Engineer: The target is the bacterial ethanolamine utilization protein EutN.

Target sequence: MIKATVLGPVWATKRLDGFPSGALLEVQRDETAERYVALDHLGSGPGDHVLVALGSAVAHHLPGSTPADALIIGVIDPPAPSATPNPQ

Starting minibinder sequence: SRARVRREKRKLAAIIRELERNIARYRREIARARGRRLANLEDLLQIDRTILRFARHLLAANFSGEQMEQVALFMAAIMEEKDQFEAEKLANS

Analyst: All structures and effects here are computed predictions, not measurements, and real binding may differ.

Engineer: What happens with Thr50 to Trp, in the binder's second helix?

Analyst: Thr50 rests against the target's Leu51, Gly74 and Ile76. The predicted effect is negative. The candidate has no reliable placement on the target, perhaps because an indole ring cannot fit where the small threonine sits.

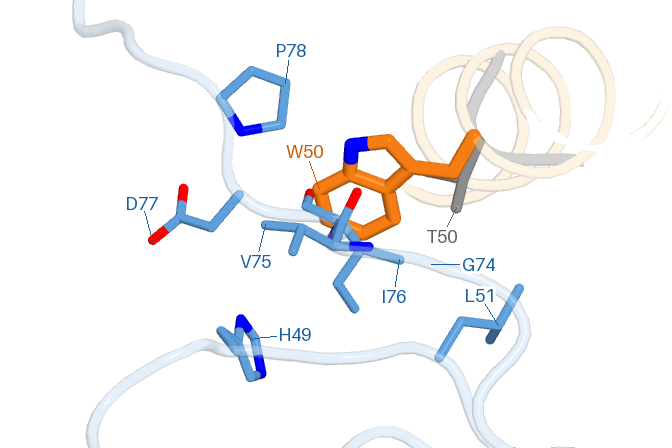
Binder Thr50 to Trp, with the old side chain gray, the new one orange and target residues blue, including Leu51, Gly74 and Ile76. Here and below, any dashes link polar atoms that lie close in one sampled model; only those that persist from model to model count as bonds in the text.

Engineer: How about Phe74 to Gln with Lys82 to Phe, in the binder's third helix?

Analyst: Phe74 touches the target's Ala57, His61 and Leu71, and Lys82 its Met1. This candidate comes out behind in the prediction. Its docking is uncertain. A polar amide may suit the largely nonpolar patch poorly, but either substitution could be responsible.

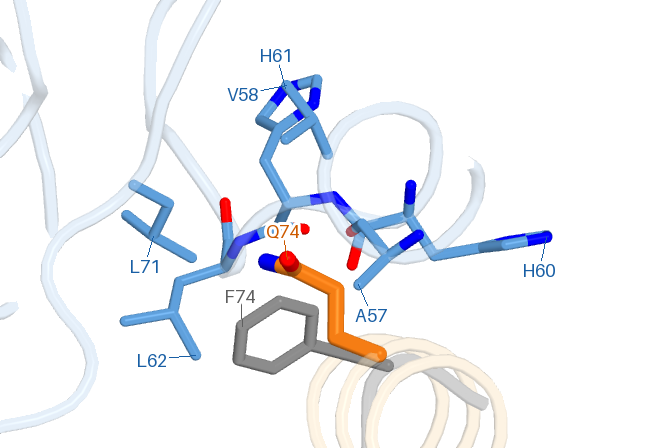
Binder Phe74 to Gln beside target Ala57, His61 and Leu71.

Engineer: And Glu81 to Val, on that same helix?

Analyst: Glu81 hydrogen-bonds to the target backbone at Met1 and Leu54 and lies against Met1 and Ala53. Predicted affinity falls. No dependable binding arrangement emerges, plausibly because valine's short, nonpolar side chain cannot make those bonds.

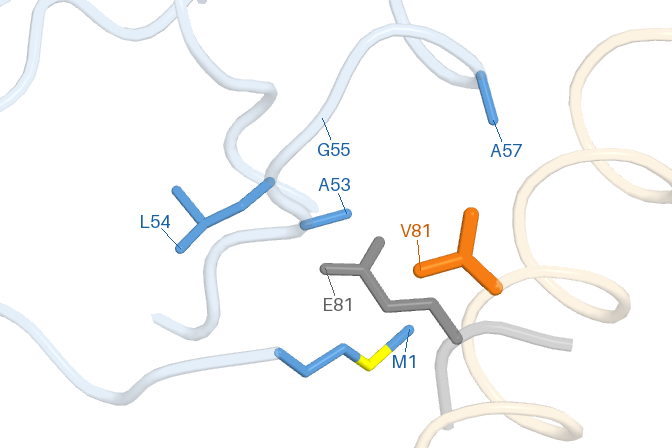
Binder Glu81 to Val near target Met1, Ala53 and Leu54.

Engineer: What if the third helix takes Gln70 to Asn and Phe85 to Asp?

Analyst: Gln70 has no lasting partner, while Phe85 leans on the target's Met1. The candidate is a better predicted binder and becomes the parent, the design that subsequent candidates build on and are compared with.

Asn70 meets target Pro63, and Asp85 has no stable contact. The binder shifts, so that its Gln46 bonds to the backbone of target Asp77, though its Ala77 leaves target Ala57 and His60. The new seating may explain the gain, which cannot be assigned to either substitution alone.

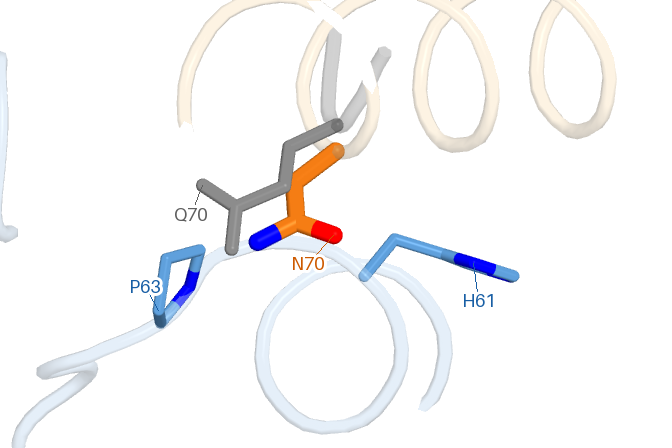
Binder Gln70 to Asn with target His61 and Pro63.

Engineer: What about Ile47 to Val in the second helix, with Glu81 to Ile in the third?

Analyst: In this parent, Ile47 touches target Lys3, and Glu81 lies against target Met1 and bonds to its backbone. Predicted affinity falls sharply. The binder cannot be placed with confidence. Losing the glutamate's bond would fit the Glu81 to Val result, although shortening Ile47 may contribute.

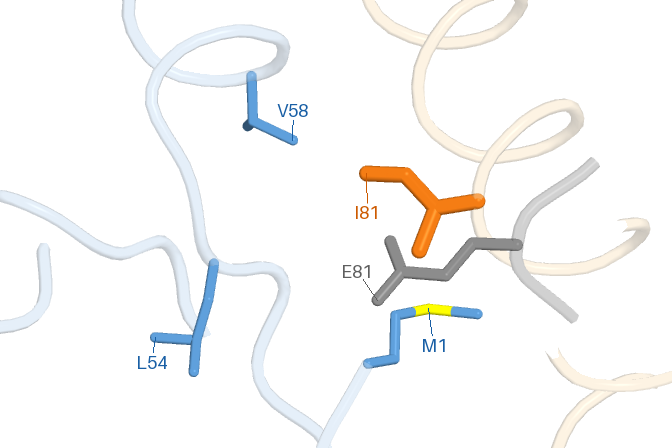
Binder Glu81 to Ile near target Met1, Leu54 and Val58.

Engineer: How does Asp43 to Tyr fare, in the binder's second helix?

Analyst: Asp43 forms a salt bridge with the target's Lys3. The candidate is a poorer predicted binder. Tyrosine still touches the lysine but offers no opposite charge, and the parent's salt bridges from Arg49 and Arg53 to target Asp77 also disappear. Charge pairing seems more useful here than ring packing.

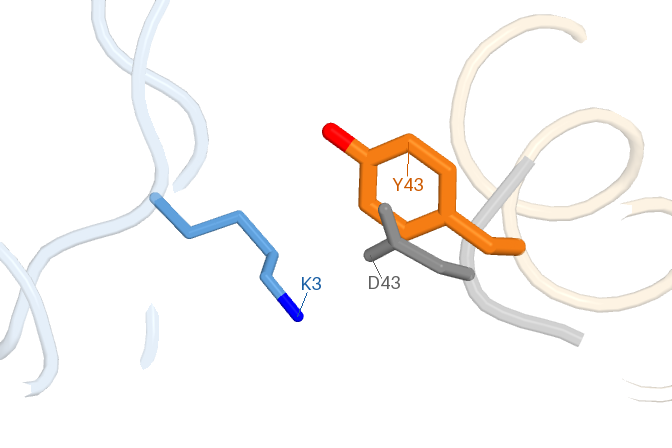
Binder Asp43 to Tyr beside target Lys3.

Engineer: Suppose Gln46 to Val in the second helix accompanies Ile78 to Trp in the third?

Analyst: Gln46 contacts the target's Ile76 and the backbone of its Asp77, while Ile78 meets its Met1. The predicted effect is strongly negative. With no trustworthy complex to inspect, a lost hydrogen bond and crowding by tryptophan both remain possible causes.

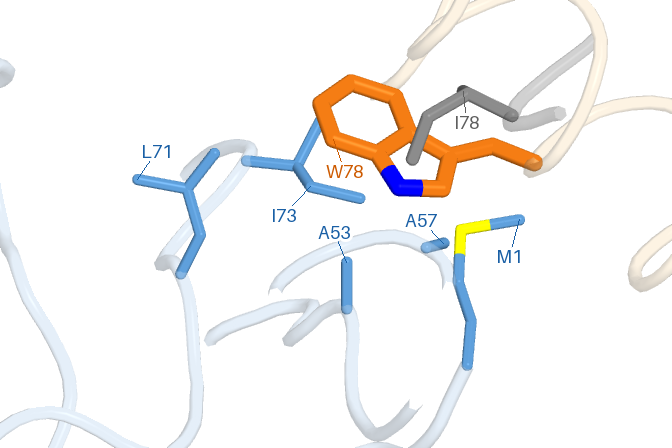
Binder Ile78 to Trp among target Met1, Ala53 and Ile73.

Engineer: What does Arg27 to Phe do in the binder's first helix?

Analyst: Arg27 only grazes the target's tail at Asn86, Pro87 and Gln88. Predicted affinity is about unchanged, and the parent stays. Phenylalanine finds no regular partner, suggesting a peripheral position. Contacts gained elsewhere, with target Pro20 and Ile73, bring no evident benefit.

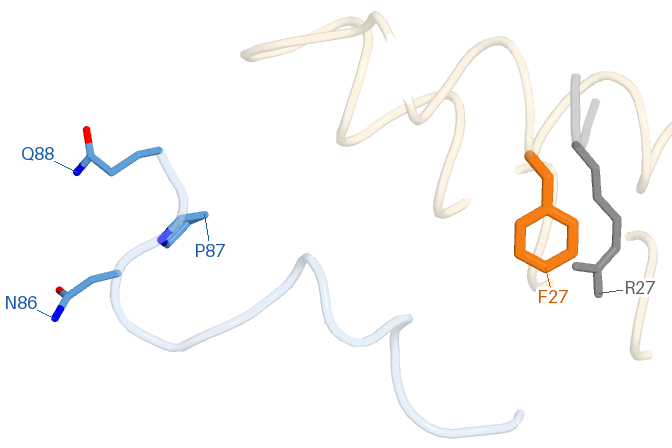
Binder Arg27 to Phe with target Asn86, Pro87 and Gln88.

Engineer: And Leu73 to Thr, in the third helix?

Analyst: Leu73 sits against the target's His61. The candidate comes out level in the prediction and is not kept. Threonine reaches the same histidine, so leucine's larger nonpolar surface appears dispensable.

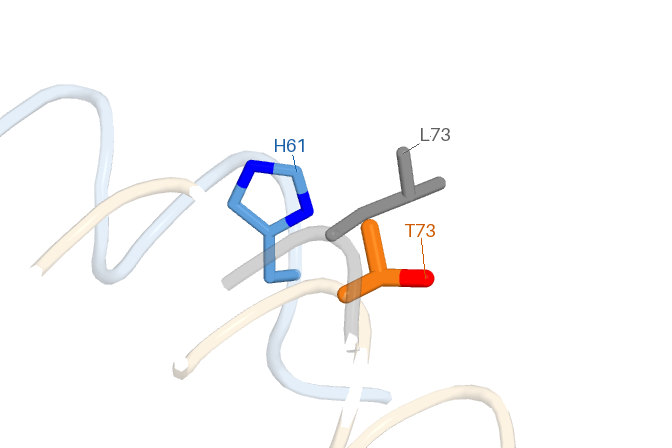
Binder Leu73 to Thr beside target His61.

Engineer: What follows from Thr50 to Phe plus Leu58 to Tyr, in the second helix?

Analyst: Thr50 lies on the target's Leu51 and Gly74, and Leu58 on its Phe19. This pair comes out behind in the prediction. The binding geometry is unresolved. A ring at binder position 50 may be too bulky, as tryptophan suggests, but the tyrosine's share is unknown.

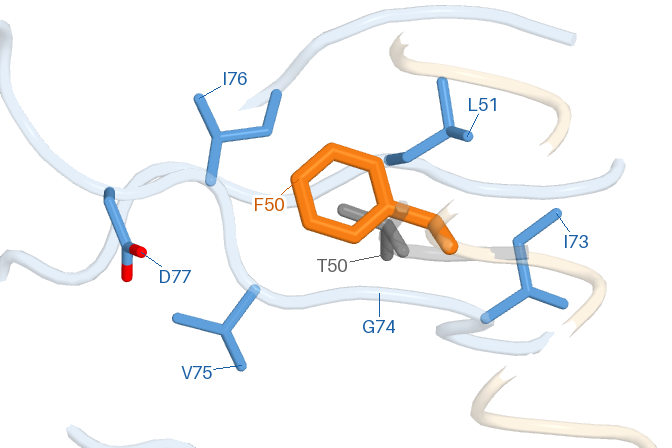
Binder Thr50 to Phe near target Leu51, Ile73 and Gly74.

Engineer: How about the binder's Glu81 to Trp by itself?

Analyst: The glutamate touches target Met1 and bonds to its backbone. Predicted affinity falls. Tryptophan keeps the contact without the hydrogen bond, and binder Ile47 parts from target Lys3. Extra surface apparently cannot replace a carboxylate that accepts hydrogen bonds.

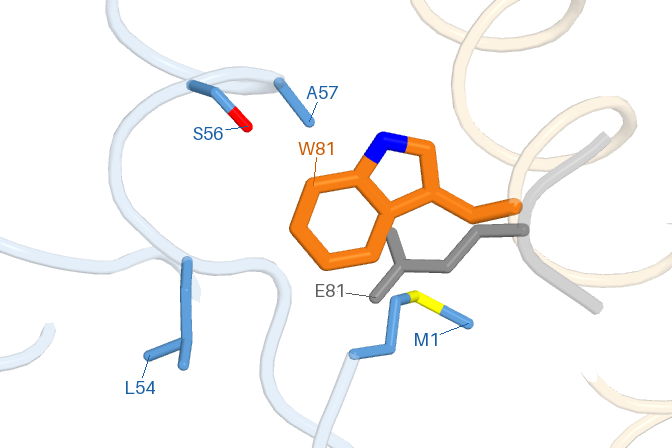
Binder Glu81 to Trp with target Met1, Leu54 and Ala57.

Engineer: And Thr50 to Asn, back in the second helix?

Analyst: Threonine's partners are still the target's Leu51 and Gly74. The result is a poorer predicted binder. Asparagine retains both, but the binder moves, gaining contacts with target Gly18, Pro20 and Leu42 while its Gln46 loses target Ile76 and Asp77. Given the aromatic candidates too, this site may prefer threonine's compact, partly nonpolar shape.

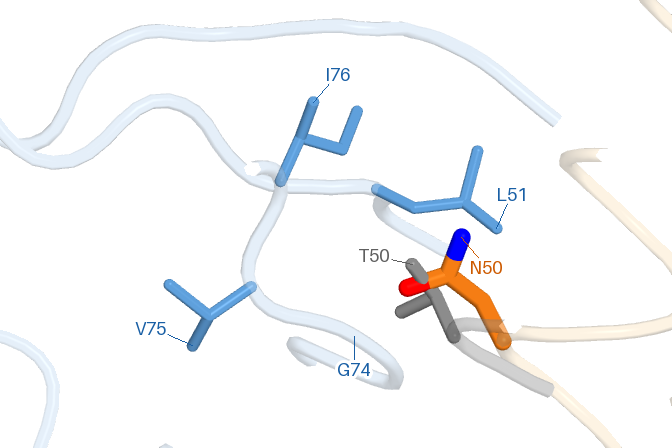
Binder Thr50 to Asn beside target Leu51, Gly74 and Ile76.

Engineer: What happens with Phe74 to Leu, in the third helix?

Analyst: The ring nestles among the target's Ala53, Ala57, Val58, His61, Leu62, Leu71 and Ile73. Predicted affinity rises sharply, making this the new parent.

Leucine touches a smaller patch, target Leu62 and Leu71. However, binder Thr50, Phe54 and Ala77 gain target Ile73, Leu42 and Ala57 respectively, while binder Ile47 and Ile51 lose contacts. A smaller side chain that remains hydrophobic may let both helices settle more comfortably.

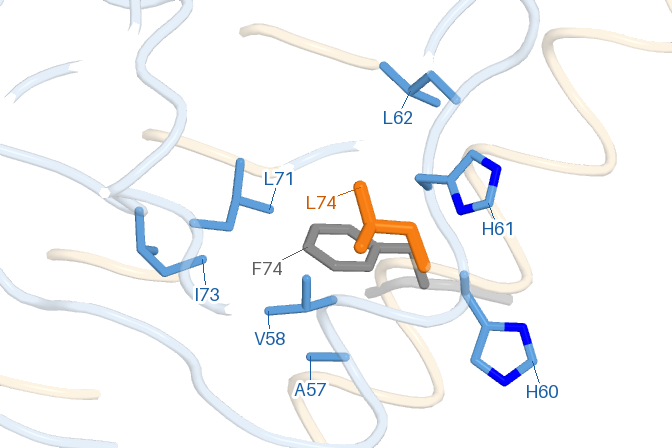
Binder Phe74 to Leu among target Val58, His61, Leu62 and Leu71.

Engineer: What about Gly35 to Ile, in a binder loop?

Analyst: Gly35 makes no persistent contact with the target. The candidate comes out far behind in the prediction. Isoleucine makes none either, and binder Arg49 loses its salt bridge to target Asp77. Direct contacts do not explain so large a drop; the loop may need a backbone shape that glycine adopts easily and branched isoleucine resists.

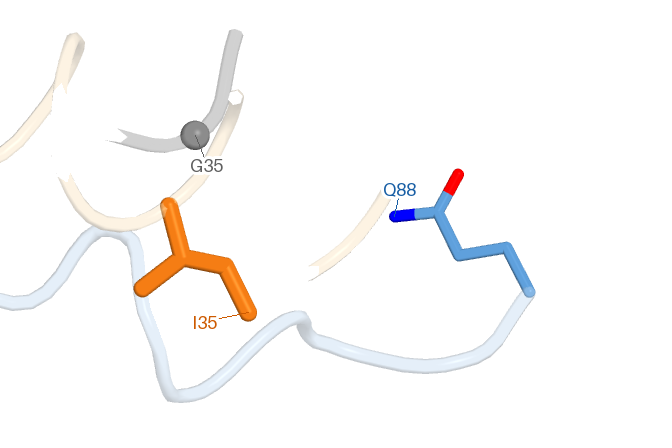
Binder Gly35 to Ile with target Gln88.

Engineer: How do Glu66 to Asp and Asp85 to Leu fare together in the third helix?

Analyst: Glu66 lacks a regular partner, while Asp85 now bonds to the backbone of target Met1. The predicted effect is neutral, so neither is carried forward. Asp66 brushes target Gly18, and Leu85 skims target Met1. The lost bond may matter little, unless the substitutions offset each other.

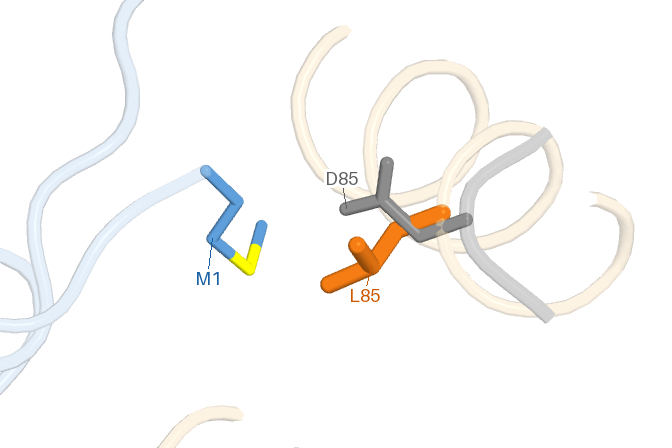
Binder Asp85 to Leu beside target Met1.

Engineer: And Gln46 to Arg in the second helix, with Phe63 to Leu in the following loop?

Analyst: Gln46 hydrogen-bonds to the target's Lys3 and touches its Ile76; Phe63 meets its Gly18 and Phe19. Predicted affinity holds roughly steady, and the parent is retained. Arg46 keeps target Ile76 without the bond, and Leu63 finds target Pro20. The binder shifts, gaining a backbone bond at target Phe19 but losing one at target Leu54, so the changes may cancel.

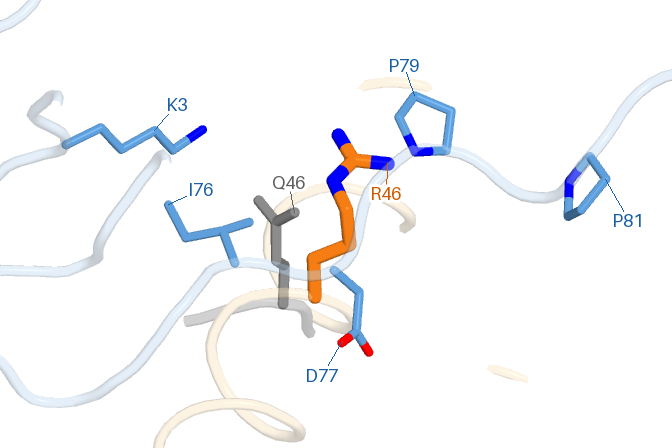
Binder Gln46 to Arg near target Lys3, Ile76 and Asp77.

Engineer: What does Leu58 to Glu do in the second helix?

Analyst: Leu58 makes only glancing contact with target Phe19. This candidate comes out far ahead in the prediction and becomes the parent.

Glutamate lies against the target's His41 and hydrogen-bonds to it. Binder His57, Phe63 and Glu66 also gain target Leu42, Pro20 and Gly18 respectively, though binder Lys82 leaves target Met1. Exchanging an underused hydrophobic group for a polar partner to histidine probably secures this end of the interface.

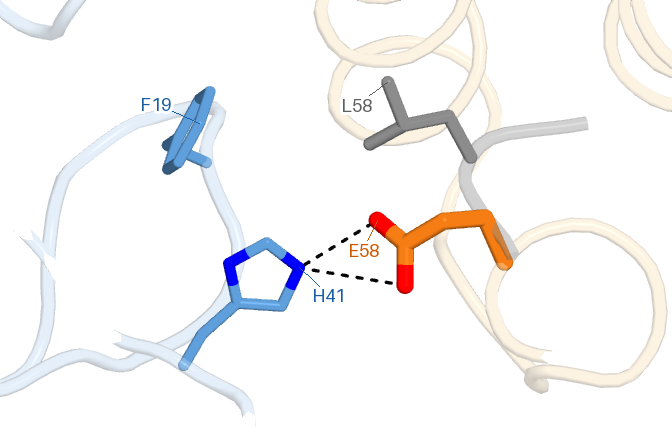
Binder Leu58 to Glu with target Phe19 and His41.

Engineer: How about Glu81 to Tyr, in the third helix?

Analyst: Glu81 now bonds to the target backbone at Met1, Leu54 and Gly55 and rests on Met1 and Ala53. The candidate is a much poorer predicted binder. Tyrosine scarcely reaches target Met1, and the binder repositions, trading contacts elsewhere and breaking the bond from its Gln46 to target Lys3. As with valine, isoleucine and tryptophan, the missing carboxylate is the likely cause.

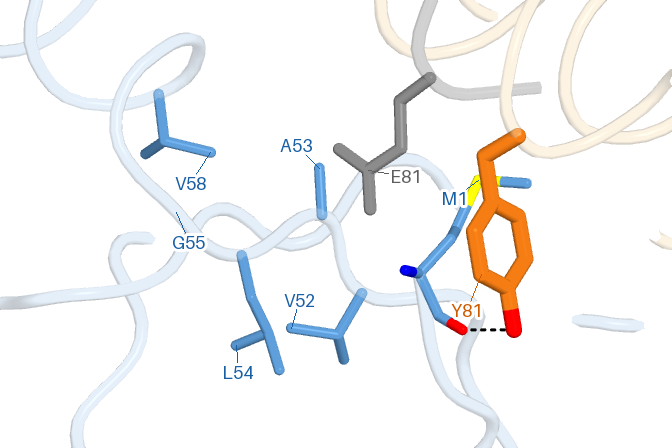
Binder Glu81 to Tyr near target Met1, Ala53, Leu54 and Gly55.

Engineer: Which design ranks highest overall?

Analyst: The one combining Leu58 to Glu, Gln70 to Asn, Phe74 to Leu and Phe85 to Asp. It is a far better predicted binder than the start, with a confidently modelled interface.

Its sequence: SRARVRREKRKLAAIIRELERNIARYRREIARARGRRLANLEDLLQIDRTILRFARHELAANFSGEQMENVALLMAAIMEEKDQDEAEKLANS

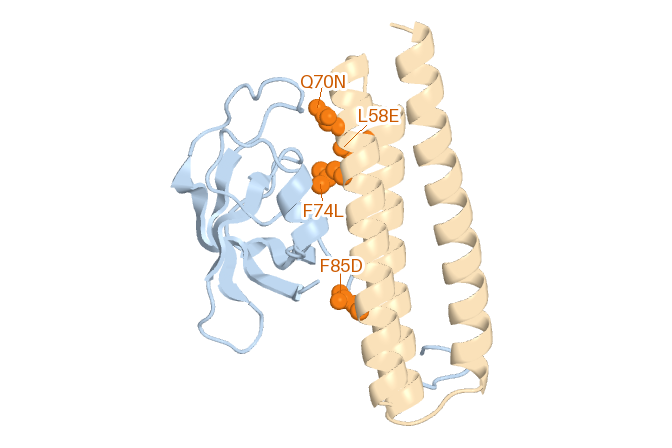
The whole final complex, with the target pale blue, the binder pale orange and side chains that differ from the start as orange spheres.

Engineer: What does this target want from a binder?

Analyst: The predictions favor a closely fitting nonpolar center with polar anchors around it. On the binder's second helix, Ile47, compact Thr50 and Phe54 cover the target's Leu51, Ile73 and Leu42. On the third, medium-sized hydrophobic Leu74 meets target Phe19, Val58 and Leu71, and Ile78 meets target Met1 and Ile73.

The best-supported anchors are acidic: binder Glu81 for the target backbone at Met1, Leu54 and Gly55, binder Glu58 for target His41, and binder Asp43 for target Lys3. The binder's Gln46, Arg49, Asn70 and Asp85 add polar links whose individual worth is not isolated.

The predictions favor keeping glycine at binder position 35, and avoiding rings or asparagine at 50, the bulk of phenylalanine at 74, tyrosine at 43, and nonpolar or aromatic replacements for Glu81.